# Antibody Fv replacements against a Clostridium helix-turn-helix protein

Target, a helix-turn-helix protein from Clostridium: MKSEPIKLRRLRAGFIDREEVANLLGISDLYLGKLERGDKKTSPKLIVRMAKLYRCTTDEIFKDFNITG

Starting Fv: VH: EVQLVESGGGLVQPKGSLKLSCATSGFTFDVEHDHWVRQAPGKDLEWVARIVKNRYNQATYYAASVKDRITISRDDSQSMLYLEMNSLRSEDTAMYYCVRAIIIGSSLAMEFWGQGTTLTVSS VL: EIQMTQTTSSLSASLGDRVTISCRASQDIYNDLNWYQQQPDGAVKLLIYYADNLQSGVPSRFSGSGSGTDYSLTITNLEQEDIATYFCQQADSSPPTFGGGTKLEIK

The two are predicted to dock like this:
């Protein structure tokens, strides 16, 4: 089974509608879909917005995107 | 074991109102996406409304066809899910299921279904 | 919203047969497709989630496949209890939408 930790983070935060979240994050639905599937890289500023929206830490979002450091 | 039991269906006149109930029991999840899904006789399943509960938020969403006529709500103290329906029309005649969707793998899947309750709007 | 199409509304097969039920989405749903079994009495059960994952308690003769816009449910070694209507449902985008169902009958 393919792991999609960013999608799971969204769903656990209670957001079933990807387009709604994309609008709140200031990005397109298509782009958020690509981020969730691992088809696109994210930016530090978007990670901060995700952490605020999903009410989690930026470290958790870093791990979800498999960004180690 | 999670169980959902609907009640409150029946025969209603056009433009009437009805409140459907769903008693929930068993294990609860950190994030629960509760739905009402209906099926008119011989027709497709149609999503009607959802209410989402997590540790931080509760939000409601409605299908365009029923917006402004329907209210979904939860009463966690009584373990009840409700669907209040107003201005009923003949096309609202259907079997109504209460459904709890949970996260399974990477999907939000409708794992738990009630037995359904029938609403008939007389013509 | 995403339209889900099951072009076969009714299917007749014999016990022991292999049957395949098709489902098509109006746009890519990225494998976020679930299959449900609806018994004649109306009871509904989740069979397959995320296109090809078998739900706990479901016999291994059920399987799912597909990607993009085209998905299938396969039942091998058909048994009497498999008489039901089968629905696909996409969970990629809100609102969740269902296919029209395929009623399976034993001839």
């Amino acid at each position: 089974m393919k792991s999609e930790p960013i999608k799971l983070r969204r769903l656990r935060a209670g957001f079933i509608d990807r387009e709604e979240v994309a609008n709140l994050l200031g990005i397109s639905d298509l782009y958020l879909g690509k981020l969730e599937r691992g088809d696109k890289k994210t930016s530090p500023k978007l990670i901060v917005r995700m952490a605020k929206l999903y009410r989690c830490t930026t470290d958790e979002i870093f791990k979800d995107f498999n960004i180690t450091g | 074991e999670v169980q959902l039991v609907e009640s409150g269906g029946g025969l209603v006149q056009p433009k009437g109102s009805l409140k459907l109930s769903c008693a929930t029991s068993g294990f609860t999840f950190d994030v629960e996406h509760d739905h009402w899904v209906r099926q008119a006789p011989g027709k497709d399943l149609e999503w009607v409304a959802r209410i989402v509960k997590n540790r931080y938020n509760q939000a409601t969403y409605y299908a365009a066809s029923v917006k402004d006529r329907i209210t979904i709500s939860r009463d966690d103290s009584q373990s009840m899910l409700y669907l209040e329906m107003n201005s009923l029309r003949s096309e609202d005649t259907a079997m109504y299921y209460c459904v709890r969707a949970i996260i399974i793998g990477s999907s939000l899947a409708m794992e738990f279904w009630g037995q359904g309750t029938t609403l008939t709007v007389s013509s | 919203e995403i339209q889900m199409t099951q072009t076969t509304s009714s299917l007749s097969a014999s016990l022991g047969d292999r049957v395949t039920i098709s489902c098509r989405a109006s746009q890519d749903i990225y494998n976020d497709l679930n299959w449900y079994q609806q018994q004649p009495d109306g009871a509904v059960k989740l069979l397959i989630y995320y296109a090809d994952n078998l739900q706990s308690g479901v016999p291994s003769r059920f399987s799912g496949s597909g990607s993009g816009t085209d998905y299938s449910l396969t039942i091998t070694n058909l048994e009497q209890e498999d008489i039901a209507t089968y629905f696909c449902q996409q969970a990629d985008s809100s609102p969740p939408t269902f296919g029209g169902g395929t009623k399976l009958e034993i001839k």

The site combined the target's N-terminal stretch, a patch spanning L11 to I16, and charged residues including R18, E20, R37 and R55. The heavy chain covered the patch, while the light chain faced K7, R18 and R37. All structures and outcomes here were computed, and none was measured.

Numbering runs sequentially along each chain, without an antibody scheme. Each round was compared with the reference, the best design up to that point.

## Round 1: light-chain D92Y + P96T

Taken together, light-chain D92Y + P96T appeared to favor predicted binding, and the pair became the reference. In CDR-L3, D92 had formed a salt bridge with target R18. Tyrosine traded that for packing and a hydrogen bond, while its backbone stayed bonded to R18. Position 96 made no steady target contact before or after. This round alone could not divide the credit.

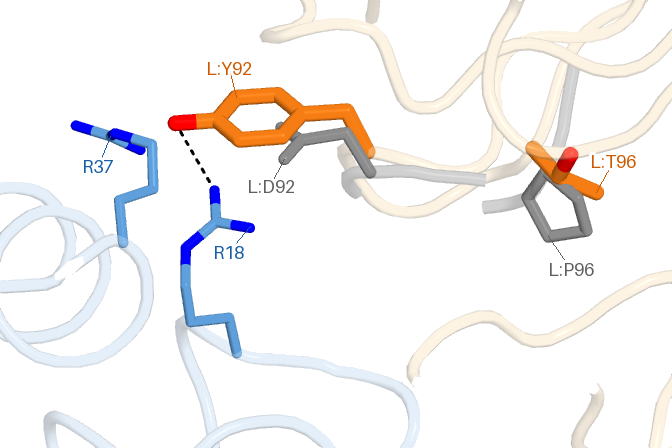
Light-chain D92Y + P96T with target R18 and R37, showing old side chains in gray, new ones in orange and target residues in blue. These views use one predicted model apiece and draw its polar contacts as dashes; a bond that most other predictions lack is treated as absent in the text.

## Round 2: light-chain Y92D

With light-chain Y92D, the Fv was predicted to bind about as strongly, so Y92 stayed. Aspartate restored the salt bridge to target R18, apparently as useful as the ring's contacts. Because this variant differed from the start only by P96T, that replacement probably supplied the earlier gain, perhaps by altering the loop's shape.

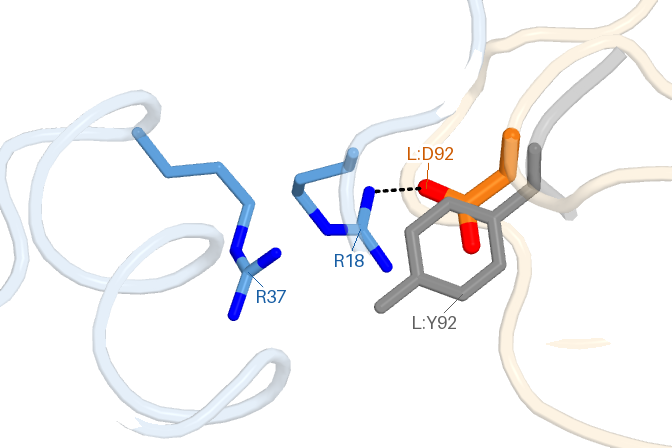
Light-chain Y92D with target R18 and R37.

## Round 3: heavy-chain V31E

For heavy-chain V31E, the computed call was no real difference, and valine was retained. This CDR-H1 position packed against target R12 with either side chain, and glutamate formed no salt bridge despite its opposite charge. Nearby, heavy-chain V52 gained contact with target I16, while heavy-chain H33 lost touch with target G14.

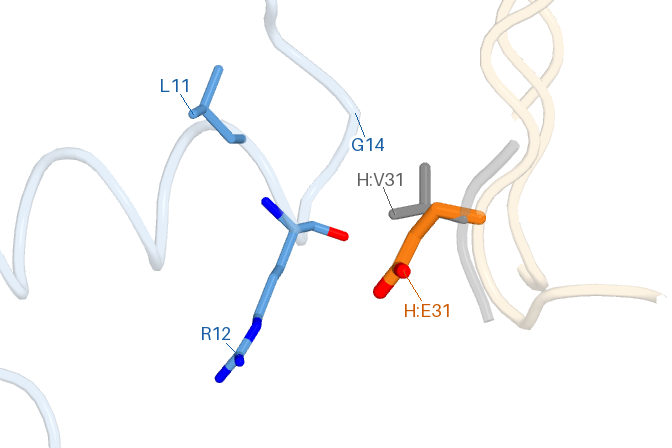
Heavy-chain V31E with target L11, R12 and G14.

## Round 4: heavy-chain S106T + S107F

Predicted binding went down with heavy-chain S106T + S107F, and both were dropped. In CDR-H3, S106 had rested against target E4 and hydrogen-bonded to its backbone. Threonine instead bonded to the backbone of target K2 and touched L8, as heavy-chain I103 now did. F107 lay against target K2, where serine had only grazed K7 and L11. The added bulk may have shifted the target's N-terminus unfavorably, but neither replacement was tested alone.

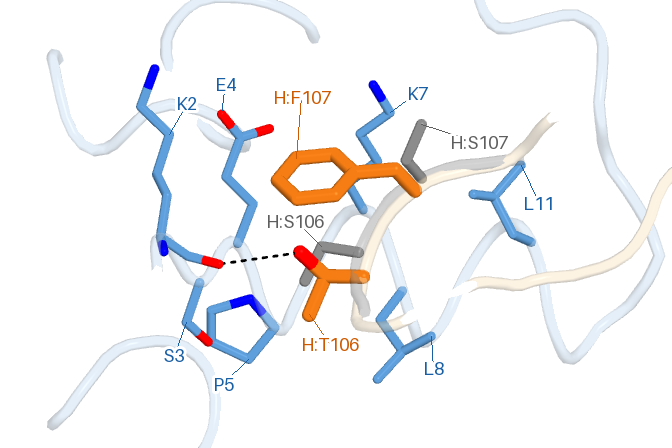
Heavy-chain S106T + S107F with target residues including K2, E4, K7, L8 and L11.

## Round 5: heavy-chain V52L

Swapping in heavy-chain V52L left a weaker predicted binder, so valine stayed. Both residues sat against target G14 from CDR-H2, but leucine disturbed the neighbors. Heavy-chain H33 lost contact with G14, and hydrogen bonds disappeared from heavy-chain N54 to the target A13 backbone and from heavy-chain Y61 to target E20. Glycine allows a close approach, and the longer side chain probably held the surfaces apart.

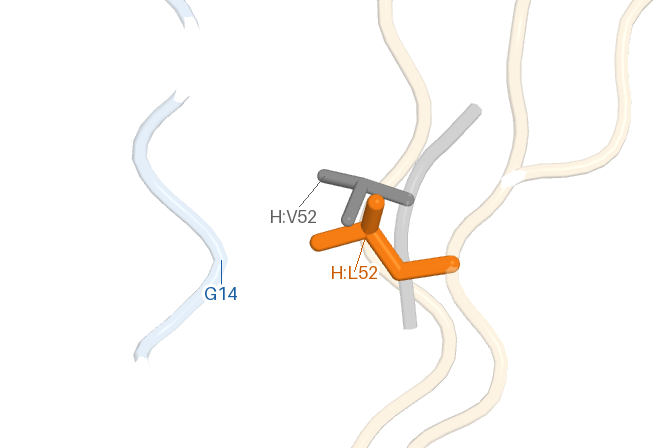
Heavy-chain V52L with target G14.

## Round 6: light-chain Y50W + Y92G

Light-chain Y50W + Y92G had little effect on modelled binding and was not kept. In CDR-L2, Y50 had touched target M1 and hydrogen-bonded to E4, whereas tryptophan lay against K2 and E4 without that bond. G92 gave up tyrosine's hold on target R18, only brushing it and I16. Either both replacements were tolerated or their effects cancelled.

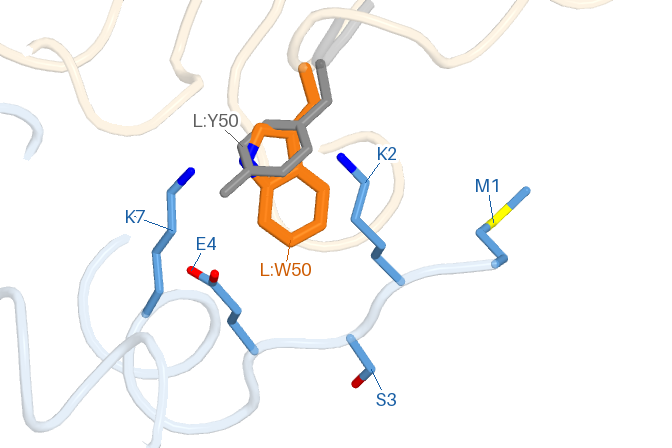
Light-chain Y50W with target M1, K2, S3, E4 and K7.

## Round 7: heavy-chain S107M

Taken on its own, heavy-chain S107M appeared neutral for predicted binding, and serine remained. Methionine, like serine, only skimmed target K7 and L11, so its extra hydrophobic length apparently found little to cover. Heavy-chain I103 again reached target L8, without evident benefit.

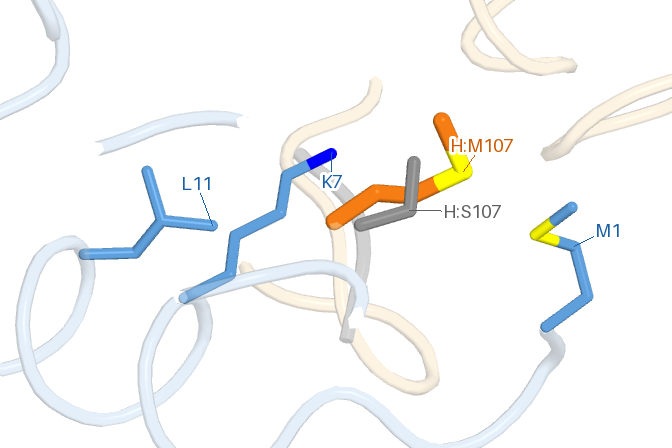
Heavy-chain S107M with target M1, K7 and L11.

## Round 8: heavy-chain F29S

With heavy-chain F29S, the Fv was predicted to bind more strongly, and this became the reference. Neither residue made steady contact with the target, so direct contacts did not explain the gain. Phenylalanine here usually anchors CDR-H1 in the antibody core, and removing it may have let the loop settle differently.

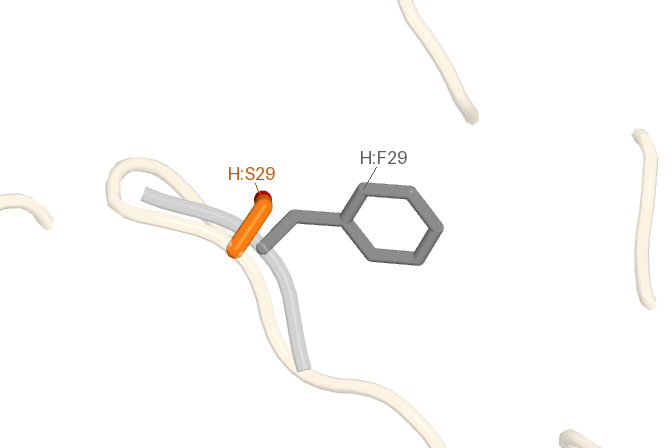
Heavy-chain F29S, with no target residue close enough to draw.

## Round 9: light-chain Y92T

For light-chain Y92T, the computed call was far worse, and tyrosine stayed. In this reference, Y92 packed against target R18, bonded to it through the backbone and hydrogen-bonded to target R37. Threonine scarcely reached R18, and light-chain S93 lost its hydrogen bond to that arginine too. Since aspartate and, in a pair, glycine had been tolerated in an earlier reference, lost size alone was a poor explanation. Threonine's branching near the backbone may have distorted CDR-L3.

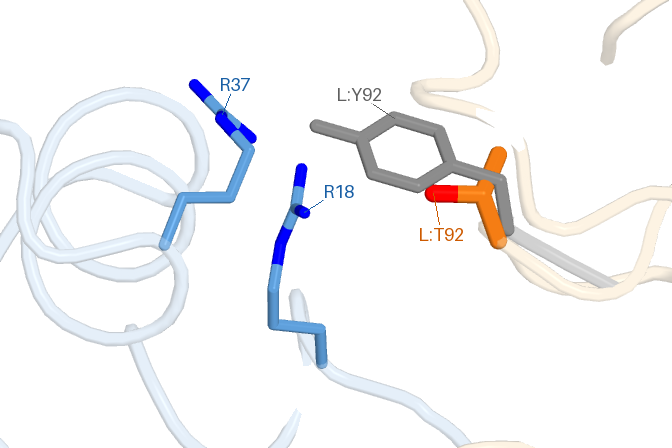
Light-chain Y92T with target R18 and R37.

## Round 10: heavy-chain Y56L + light-chain Y30N

Predicted binding fell sharply with heavy-chain Y56L + light-chain Y30N, and neither was kept. L56 in CDR-H2 still touched target R55. N30 in CDR-L1 still touched target R37 and added a hydrogen bond to E4, while light-chain S93 let go of target R18. Both replacements removed an aromatic ring from beside an arginine, whose flat charged group often stacks well on rings. That may explain the loss, though their shares were unresolved.

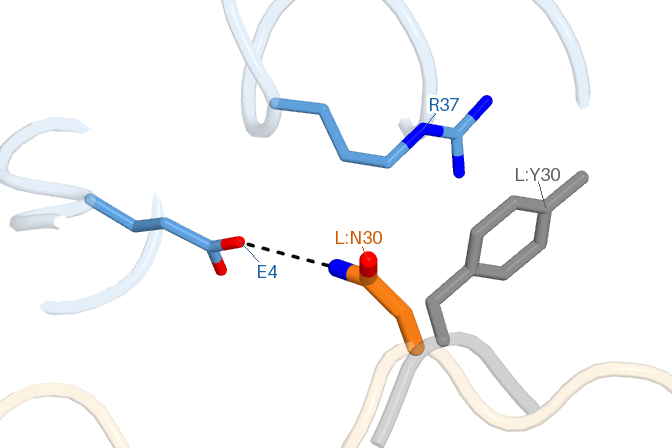
Light-chain Y30N with target E4 and R37.

## Round 11: light-chain Y30D

Swapping in light-chain Y30D left a much weaker predicted binder, so Y30 was retained. Aspartate lost the packing against target R37 and placed a negative charge near target E4, probably causing repulsion. The backbone of light-chain Y92 and light-chain S93 both lost hydrogen bonds to target R18, although Y92 gained a side-chain bond to it. With the previous round, this suggested that the ring at position 30 mattered.

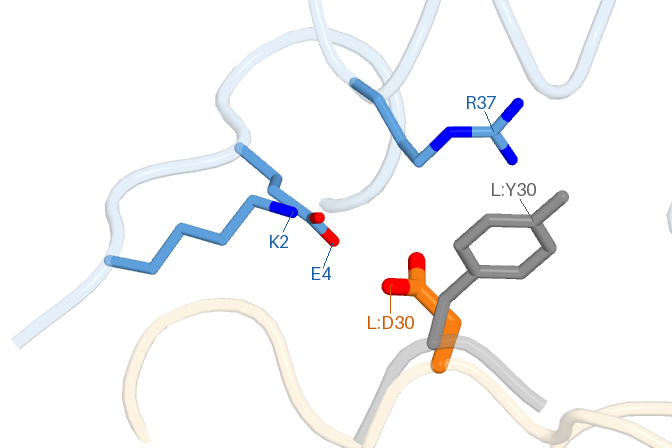
Light-chain Y30D with target K2, E4 and R37.

## Round 12: heavy-chain H33F

Heavy-chain H33F improved modelled binding and became the reference. In CDR-H1, histidine had packed against target G14 and I16 and hydrogen-bonded to the backbone of L11. Phenylalanine kept the packing and gave up the bond. A nonpolar ring apparently suited this hydrophobic patch better, perhaps because burying histidine cost more than its hydrogen bond returned.

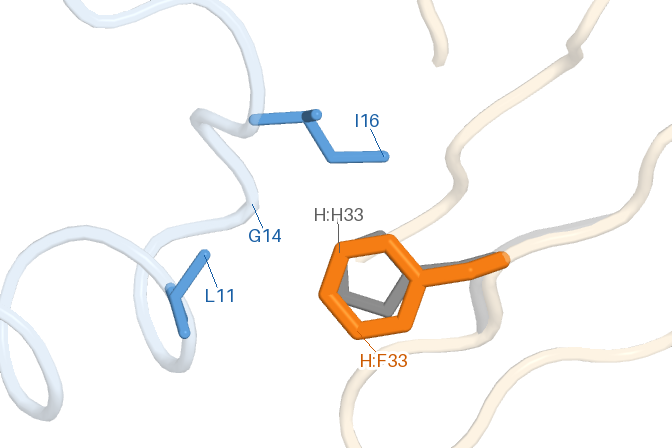
Heavy-chain H33F with target L11, G14 and I16.

## Round 13: heavy-chain K53I

Taken on its own, heavy-chain K53I appeared neutral for predicted binding, and lysine stayed. Although flanked by contacting residues in CDR-H2, neither side chain engaged the target steadily, which probably explained why losing the charge mattered little.

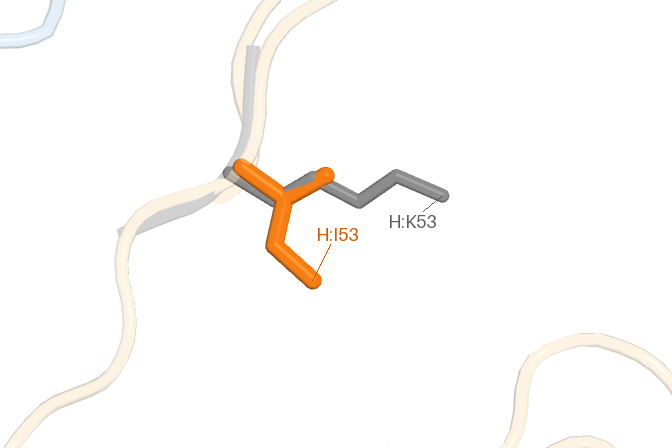
Heavy-chain K53I, with no target residue close enough to draw.

## Round 14: light-chain N31D

With light-chain N31D, the Fv was expected to bind about as strongly, and the reference was unchanged. Neither residue had a steady target partner. Aspartate was thus tolerated right beside CDR-L1 position 30, probably because here it lay outside the contact surface.

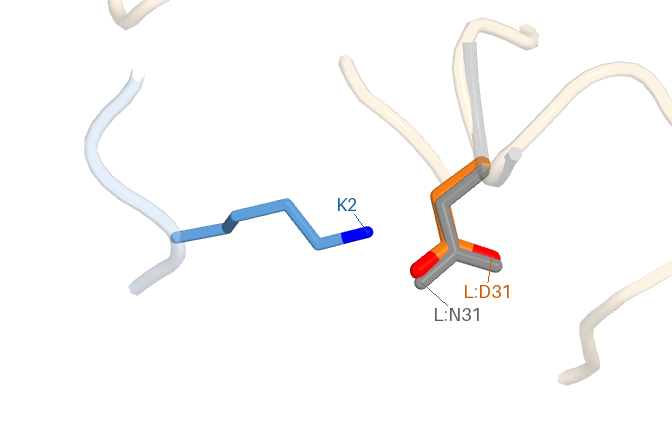
Light-chain N31D with target K2.

## Round 15: light-chain S93K

For light-chain S93K, the computed call was no real difference, and serine stayed. Lysine lost the hydrogen bond to target R18 and only grazed target D29. The light-chain Y92 backbone also released R18, while heavy-chain L108 gained contact with target L11. Losing these R18 bonds was therefore unlikely to explain, by itself, the large drops in rounds 9 to 11.

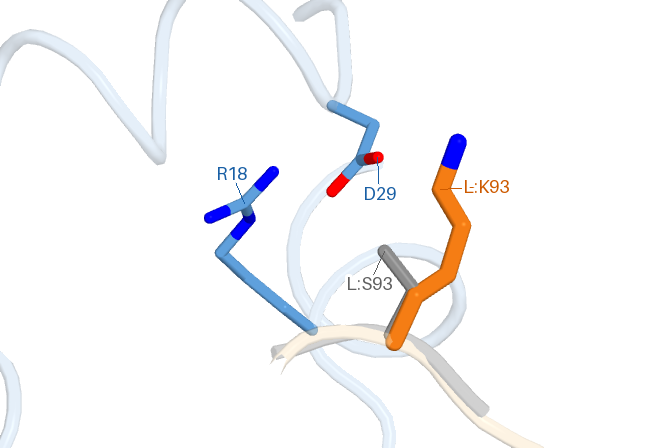
Light-chain S93K with target R18 and D29.

## The final design

The best design came from round 12 and carried heavy-chain F29S + H33F and light-chain D92Y + P96T. Its predicted binding was far better than the start's, with a confidently modelled interface.

Final Fv: VH: EVQLVESGGGLVQPKGSLKLSCATSGFTSDVEFDHWVRQAPGKDLEWVARIVKNRYNQATYYAASVKDRITISRDDSQSMLYLEMNSLRSEDTAMYYCVRAIIIGSSLAMEFWGQGTTLTVSS VL: EIQMTQTTSSLSASLGDRVTISCRASQDIYNDLNWYQQQPDGAVKLLIYYADNLQSGVPSRFSGSGSGTDYSLTITNLEQEDIATYFCQQAYSSPTTFGGGTKLEIK

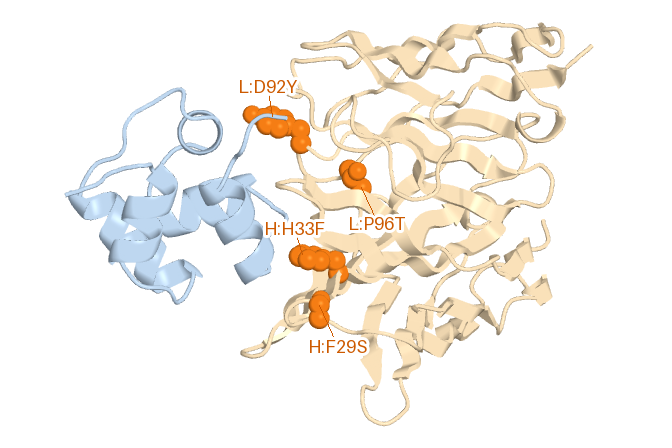
The final complex, with the target in pale blue, the binder in pale orange and side chains that differ from the start as orange spheres.

## What the target wanted

The predictions favored close, nonpolar coverage of target G14 and I16, with phenylalanine at heavy-chain 33 and compact valine at 52. Around them, heavy-chain N54 and Y61 bonded to target A13 and E20, heavy-chain I103 covered target L11 and R12, and light-chain D32 paired with target K7. Those supporting positions were never varied.

Beside the target's arginines, the predictions favored tyrosine at light-chain 30 against R37, and tyrosine or aspartate at light-chain 92 against R18. Heavy-chain Y56 against target R55 and the small heavy-chain S106 near target E4 looked worth keeping, though both were changed only in pairs. Heavy-chain S29 and probably light-chain T96 helped without steady target contact.

The predictions disfavored leucine at heavy-chain 52, combined added bulk at heavy-chain 106 and 107, threonine at light-chain 92, and a negative charge at light-chain 30, close to target E4.